Reading the interface of a nanobody against ElaA

The target is the bacterial protein ElaA: MPAWICKPHAELTPAELYAILRLRSEVFVVEQNCVFLDMDGKDLLGQTEHLMAWQDGALLAYSRLLEPALNDGQAVIGRVITAPAARGTGLGHELMRRAKAEVARLWPGQPVYLGAQARLKGYYGGHGFVPVTEEYIEDGIPHVGMLLQEAA

The starting nanobody is: QVQLVESGGGLVQAGASLRLSCAASGSIDTSRLNGMGWYRQAPGKQRELVAAIGSKSGSTNYADSVKGRFTISRDRAKNMVYLQMNSLKPEDTAVYYCNFIFISRRRPSFSWGQGTQVTVSS

In silico complex, binder last:
Amino acid sequence: MPAWICKPHAELTPAELYAILRLRSEVFVVEQNCVFLDMDGKDLLGQTEHLMAWQDGALLAYSRLLEPALNDGQAVIGRVITAPAARGTGLGHELMRRAKAEVARLWPGQPVYLGAQARLKGYYGGHGFVPVTEEYIEDGIPHVGMLLQEAA
Amino acid sequence: QVQLVESGGGLVQAGASLRLSCAASGSIDTSRLNGMGWYRQAPGKQRELVAAIGSKSGSTNYADSVKGRFTISRDRAKNMVYLQMNSLKPEDTAVYYCNFIFISRRRPSFSWGQGTQVTVSS
Repeated sequence: MPAWICKPHAELTPAELYAILRLRSEVFVVEQNCVFLDMDGKDLLGQTEHLMAWQDGALLAYSRLLEPALNDGQAVIGRVITAPAARGTGLGHELMRRAKAEVARLWPGQPVYLGAQARLKGYYGGHGFVPVTEEYIEDGIPHVGMLLQEAA
Repeated sequence: QVQLVESGGGLVQAGASLRLSCAASGSIDTSRLNGMGWYRQAPGKQRELVAAIGSKSGSTNYADSVKGRFTISRDRAKNMVYLQMNSLKPEDTAVYYCNFIFISRRRPSFSWGQGTQVTVSS
């Protein structure tokens, strides 16, 4: 059973930060074969929160939660990852449920935004997100902006 | 910075109609304008999406609570977005906000209006 932790960036240990960044590099850059600057200056800024699932010393799931003040008035759920070894176990759905719950706790009443890869629009739709933008290219990959319509 | 101003709110009886308008001022890079929408927030409640429209395609999404009663539209030439609200109910009472969503290099940016009050009496 994974241990779920959501921490403000200031409470991260160096080991936790390294694990987060290593997992993001593995999935977004290496696995997805997408060269981009993933460390965008927001990981250690303001009230940024890091949602993590740990089991046996391994980071199995992760999302970054950004405060509305940094994002034009909406909270942002981003950097949504399930580690390769944990895929197909339902952990990705649990991550999304927990991410929505955490942003509602941290920034109640605020809109919640997610920039989805277009191929995952249906997946995030199942979690209550609806498209609010046209498709656009971000780092060579089609994306669509989505806002949370339904809370749990 | 883009400034958005909502208008058309007011106090009306249940069953009435209102039309909200949202005008953008300031420098607008229309090539980056990607989405427009209306949101509402009643006191003590979460701000919720009412309707969204793609700036280019005109594709729309509506909250279930307003489907069939509200219609979002836009005027691309004037950078305006509208919300036609028919068959108004007391539960539609809220401050209504518009937003414009621009796609910049790596992520969207958002501009929000200051809001216009809609009050529906029984």

Numbering is sequential along each chain, with no antibody scheme. The binder's CDR1 and CDR2 loops meet target Pro131 to Glu134, CDR3 reaches target Asp72, Tyr113 and Tyr136, and the framework rests against target Pro111 and Leu147. All structures, and the effects of every change, are computed rather than measured. Each round alters the parent sequence, the best binder so far.

1. Problem: What happens on changing Ser55 to Arg in CDR2? Solution: The change is predicted to be neutral, and the parent stays. Serine only grazes target Glu134. Arginine hydrogen-bonds to it through the backbone, which needs no particular side chain.

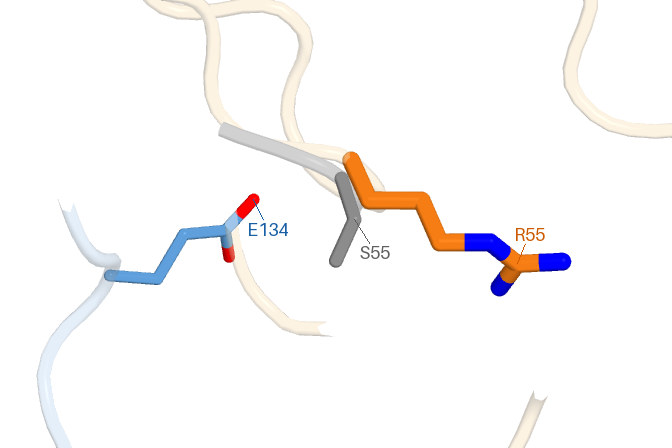
Ser55 to Arg beside target Glu134, with the old side chain gray, the new one orange and target residues blue. Dashes in these pictures mark polar contacts in a single prediction; the text follows the consensus of the predictions, so the two can differ.

2. Problem: How does Arg106 to Gly in CDR3 fare? Solution: A predicted gain makes this the new parent. Arginine merely brushes target Leu37 and Glu138, and glycine lies just as lightly against target Tyr136, Ile137 and Glu138. These contacts explain little, though the loop may settle more easily without a long side chain.

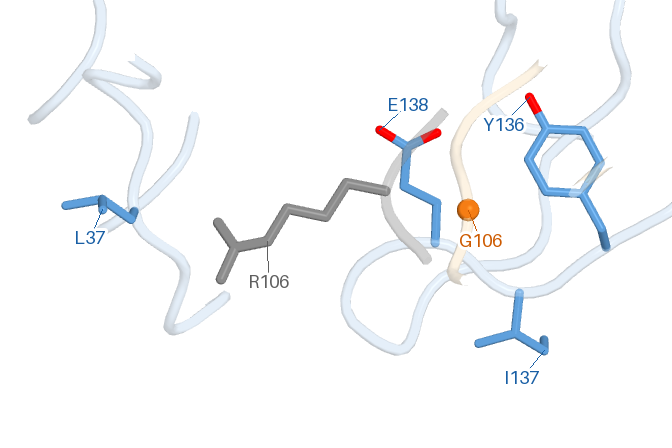
Arg106 to Gly with target Leu37, Tyr136, Ile137 and Glu138.

3. Problem: What follows from Asn34 to Leu in CDR1, Gly54 to Leu in CDR2 and Arg107 to Lys in CDR3? Solution: The modelled interface improves, and all three are carried forward. Like asparagine, Leu34 touches target Thr133 and bonds to the target Glu134 backbone, but it also reaches target Tyr136. Leu54 covers target Val132 to Glu134, where glycine hardly made contact. Lys107 meets target Glu138 but nears the like-charged target Lys42. Added nonpolar packing plausibly helps, although no change is isolated.

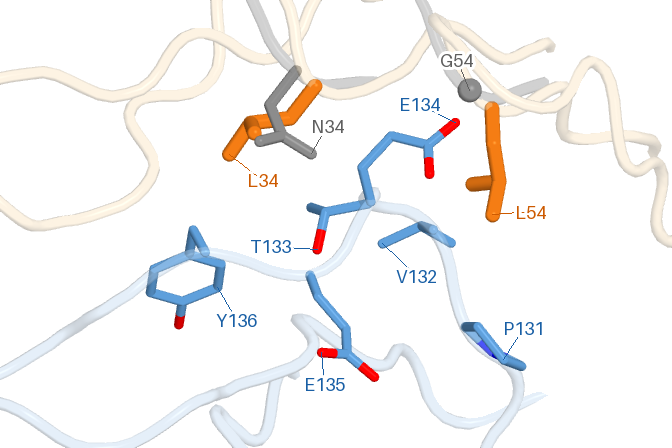
Asn34 to Leu and Gly54 to Leu along target Pro131 to Tyr136.

4. Problem: What about Ile28 to Phe in CDR1, with Ile103 to Leu and Phe110 to Val in CDR3? Solution: The trio scores above the parent and replaces it. Position 28 has no lasting target contact either way, and Leu103 lies against target Tyr136 as isoleucine did. Val110 keeps the packing and backbone hydrogen bond with target Asp72 but gives up target Gln74 and Tyr113. The contacts do not account for the gain.

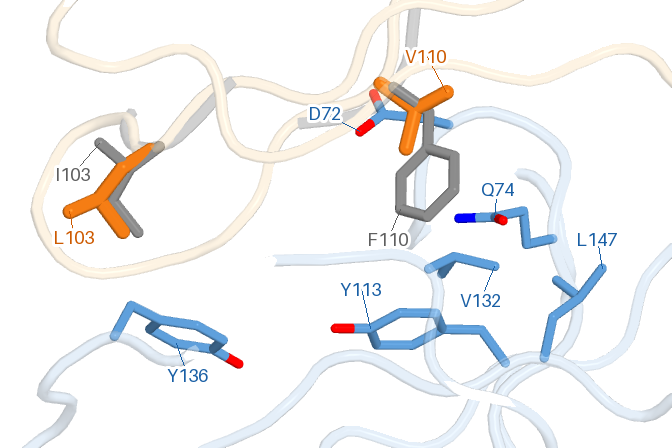
Phe110 to Val and Ile103 to Leu with target Asp72, Gln74, Tyr113 and Tyr136.

5. Problem: What comes of Leu34 to Ile and Gly35 to His in CDR1, plus Ser57 to Asp in CDR2? Solution: The predicted loss is large, and the parent stands. The binder cannot be placed reliably, so its new contacts are unknown. Histidine might crowd target Val132, and aspartate might repel target Glu134, to which Ser57 hydrogen-bonds.

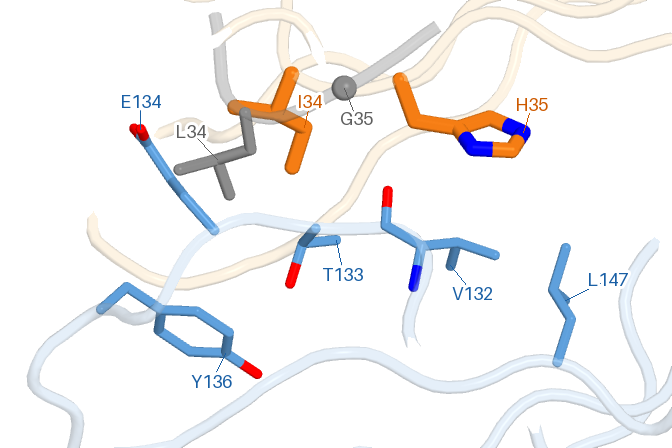
Leu34 to Ile and Gly35 to His near target Val132, Thr133, Glu134 and Tyr136.

6. Problem: What does Val110 to Lys do in CDR3? Solution: It scores below the parent and is dropped. Lysine retains the contacts with target Asp72 and adds packing and a hydrogen bond with target Gln74. Extra contacts evidently guarantee nothing. Perhaps confining a flexible, charged side chain costs more than it returns.

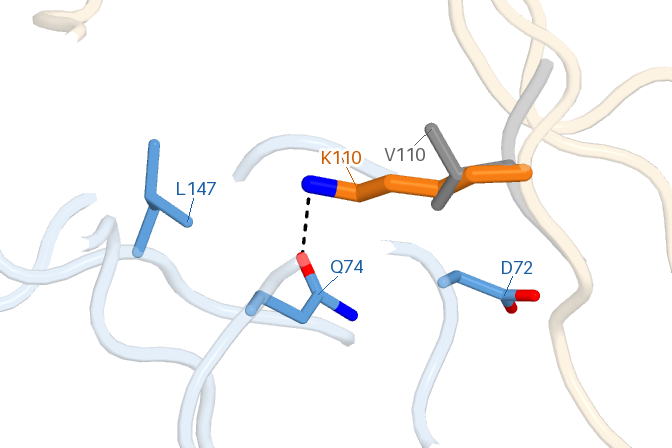
Val110 to Lys beside target Asp72 and Gln74.

7. Problem: How do Asn61 to Lys in CDR2, and Ile101 to Leu and Pro108 to Gly in CDR3, fare together? Solution: The modelled interface deteriorates sharply, so none is kept. Lys61 trades a hydrogen bond to the target Pro131 backbone for contact with target Val130. Leu101 still meets target Val132 and Thr133. Gly108 loses proline's packing against target Tyr136 and may loosen the loop. The blame cannot be divided.

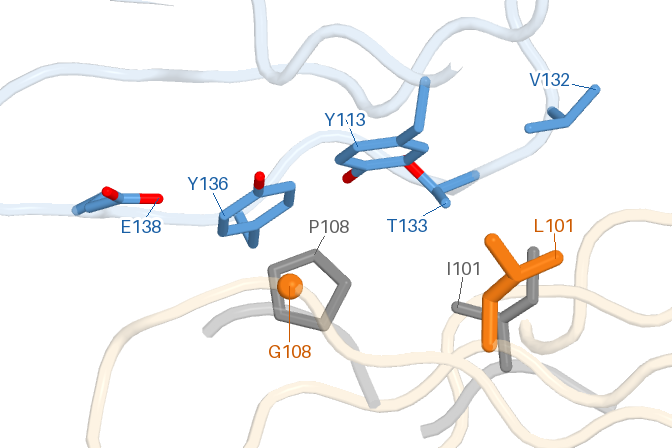
Ile101 to Leu and Pro108 to Gly with target Tyr113, Val132, Thr133 and Tyr136.

8. Problem: What is the effect of Leu54 to His in CDR2? Solution: It is predicted to be strongly deleterious, and leucine stays. Histidine gains a hydrogen bond to the target Thr133 backbone but loses touch with target Val132. A polar ring seems a poor substitute for leucine over this greasy side chain.

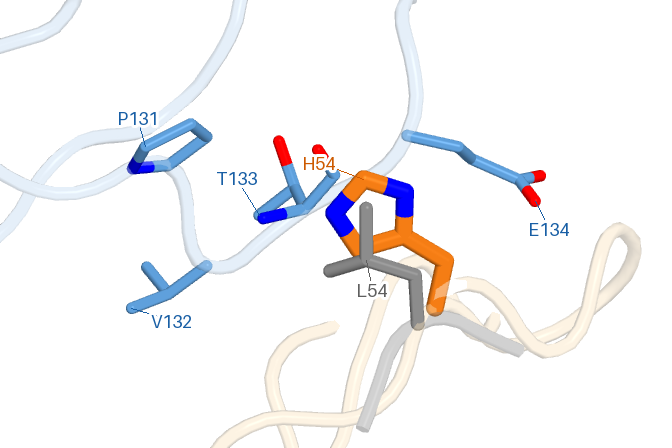
Leu54 to His beside target Pro131 to Glu134.

9. Problem: How does Gly58 to Asp in CDR2 compare? Solution: It scores level with the parent, which is retained. Both residues only skim target Glu134, so the added negative charge probably sits too far out to matter.

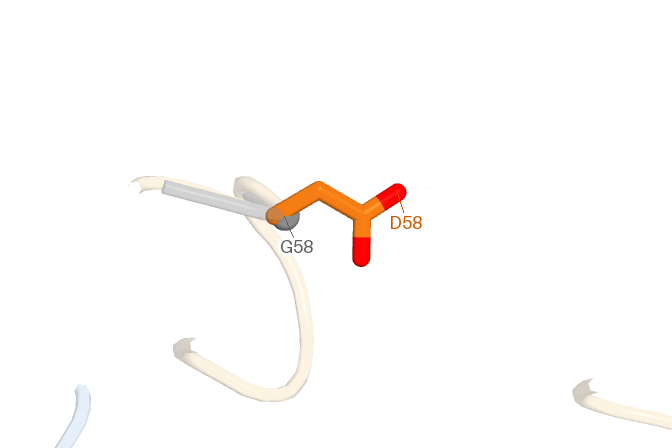
Gly58 to Asp, with no target residue close enough to be drawn.

10. Problem: What results from Leu34 to Arg in CDR1, with Lys56 to His and Ser57 to Asn in CDR2? Solution: The set scores far below the parent and is discarded. Arg34 forms a salt bridge with target Glu134 but leaves target Tyr136. His56 keeps its backbone hydrogen bond to that glutamate without lysine's packing, and Asn57 loses serine's hydrogen bonds to it. The salt bridge apparently cannot repay the combined losses.

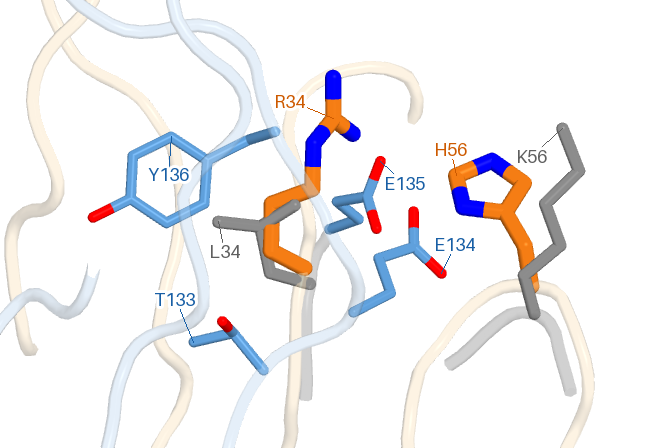
Leu34 to Arg and Lys56 to His near target Thr133 to Tyr136.

11. Problem: What happens with Leu54 to Tyr in CDR2? Solution: The modelled interface deteriorates, and the parent is unchanged. Tyrosine covers target Pro131 to Glu134 and bonds to the target Pro131 backbone, but binder Ser57 loses its side-chain bond to target Glu134. Covering target Val132 is therefore not enough, and the larger ring may displace its neighbours.

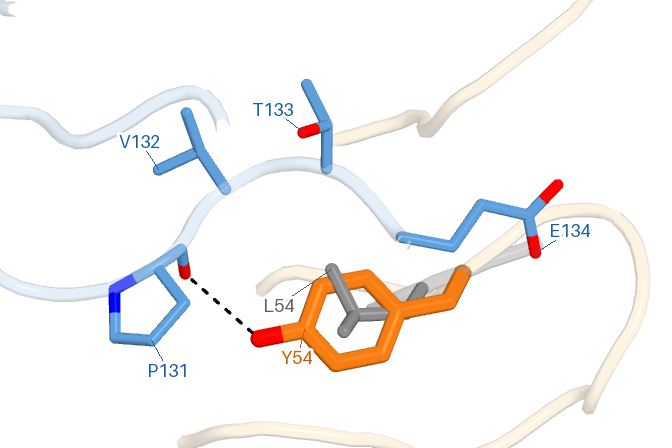
Leu54 to Tyr beside target Pro131 to Glu134.

12. Problem: What does Leu34 to Gly do in CDR1? Solution: It brings a large predicted loss and is set aside. The backbone hydrogen bond with target Glu134 survives, but packing against target Thr133 and Tyr136 vanishes, and binder Pro108 also leaves that tyrosine. A new salt bridge from binder Arg105 to target Asp139 does not compensate. This lone change argues that leucine's side chain matters.

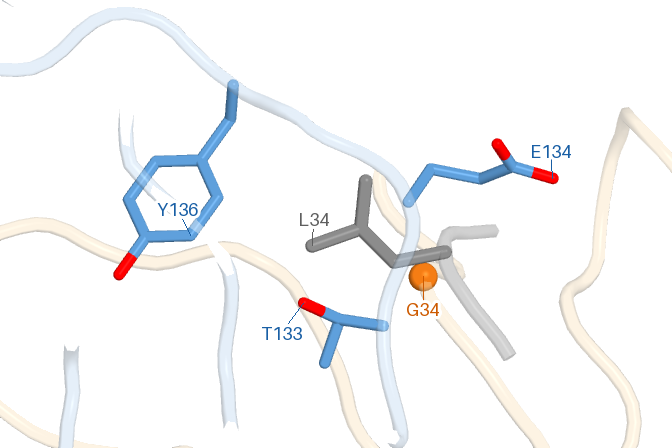
Leu34 to Gly with target Thr133, Glu134 and Tyr136.

13. Problem: What of Leu54 to Pro, Gly58 to Asn and Asn61 to Gln, all in CDR2? Solution: The combination is predicted to be deleterious, so the parent remains. Pro54 reaches only target Glu134, and Asn58 makes no stable contact. Gln61 leans on target Val130 and Pro131 without asparagine's hydrogen bond, while binder Ser57 loses its side-chain bond to target Glu134. Any of these could contribute.

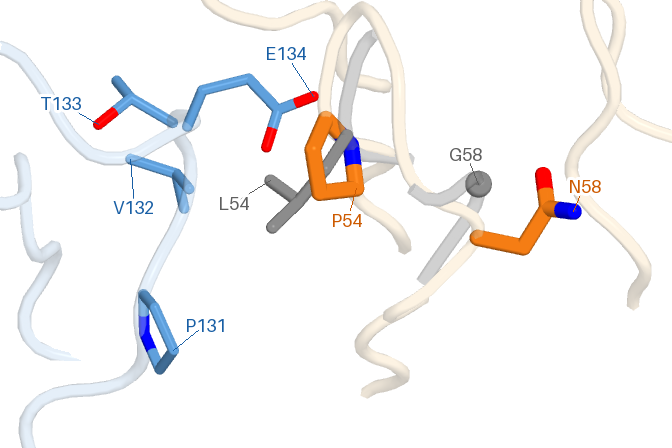
Leu54 to Pro and Gly58 to Asn near target Pro131 to Glu134.

14. Problem: What follows from Asn61 to Tyr in CDR2, with Gly106 to Lys and Pro108 to Asn in CDR3? Solution: A large predicted loss leaves the parent in place. Tyr61 exchanges the bond to target Pro131 for contact with target Val130 and Gln149. Lys106 finds no steady partner, and Asn108 abandons target Tyr136. The whole binder shifts, obscuring individual effects.

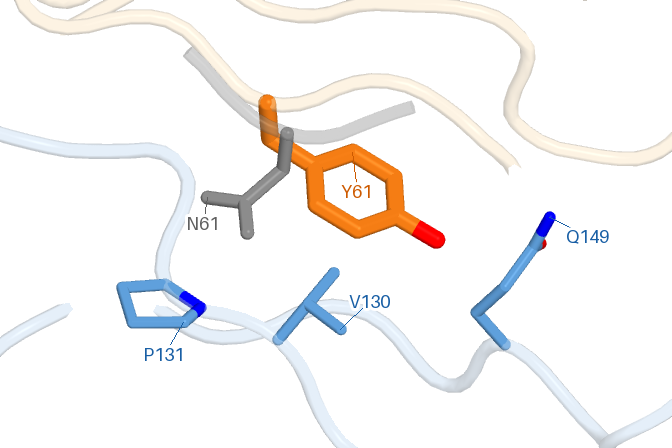
Asn61 to Tyr with target Val130, Pro131 and Gln149.

15. Problem: How do Asn61 to Leu in CDR2, and Gly106 to Asn and Lys107 to Tyr in CDR3, compare? Solution: They score below the parent and are not adopted. Leu61 touches target Val130 but cannot make asparagine's hydrogen bond to target Pro131. Positions 106 and 107 remain at the fringe, near target Glu138. The missing bond is a plausible cause, though it is not tested alone.

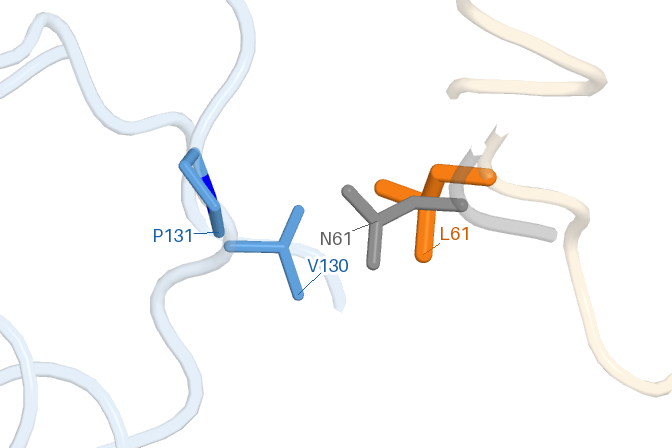
Asn61 to Leu beside target Val130 and Pro131.

16. Problem: What comes of Gly35 to Phe in CDR1, with Lys107 to Leu and Val110 to Ile in CDR3? Solution: The modelled interface deteriorates severely, and the parent is kept. No trustworthy placement emerges from which to read contacts. As in round 5, a ring replaces the glycine beside target Val132, so crowding is a suspect, but other changes accompany it both times.

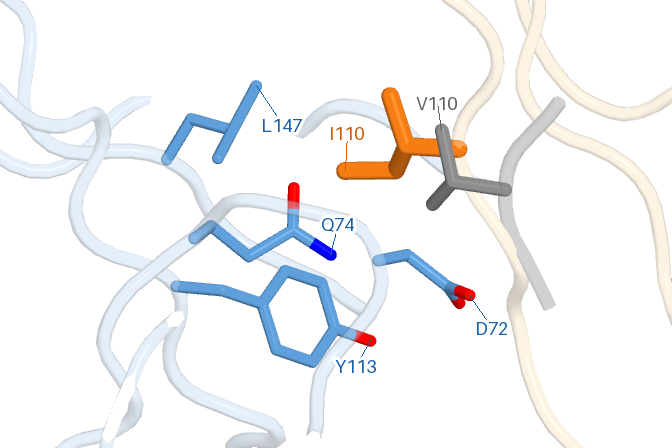
Val110 to Ile with target Asp72, Gln74, Tyr113 and Leu147.

The best design comes from round 4 and carries the changes of rounds 2, 3 and 4. It scores far above the start, with a confidently predicted interface.

Its sequence is: QVQLVESGGGLVQAGASLRLSCAASGSFDTSRLLGMGWYRQAPGKQRELVAAILSKSGSTNYADSVKGRFTISRDRAKNMVYLQMNSLKPEDTAVYYCNFIFLSRGKPSVSWGQGTQVTVSS

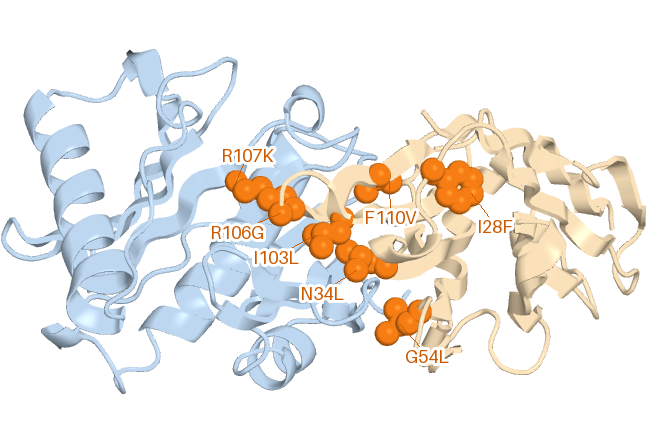
The final complex, with the target pale blue, the binder pale orange and side chains that differ from the start as orange spheres.

What does ElaA want? The predictions favor nonpolar cover along target Val132 to Tyr136, most clearly from binder Leu34 and Leu54, with Ile101, Leu103 and Pro108 alongside. They favor keeping the hydrogen bonds from binder Lys56 and Ser57 to target Glu134, and from binder Asn61 to target Pro131, although these positions are only changed in combinations. In CDR3 they prefer glycine to arginine at 106, and valine to lysine at 110, beside target Asp72. Framework Tyr39, Gln46, Arg47, Leu49 and Trp112 complete the interface but go untested.

The predictions disfavor glycine at binder position 34, histidine or tyrosine at 54 and, less certainly, bulk at 35. Positions 55 and 58 tolerate the changes tried. Avoid giving up snug nonpolar packing for an extra hydrogen bond or salt bridge, a trade these models do not reward.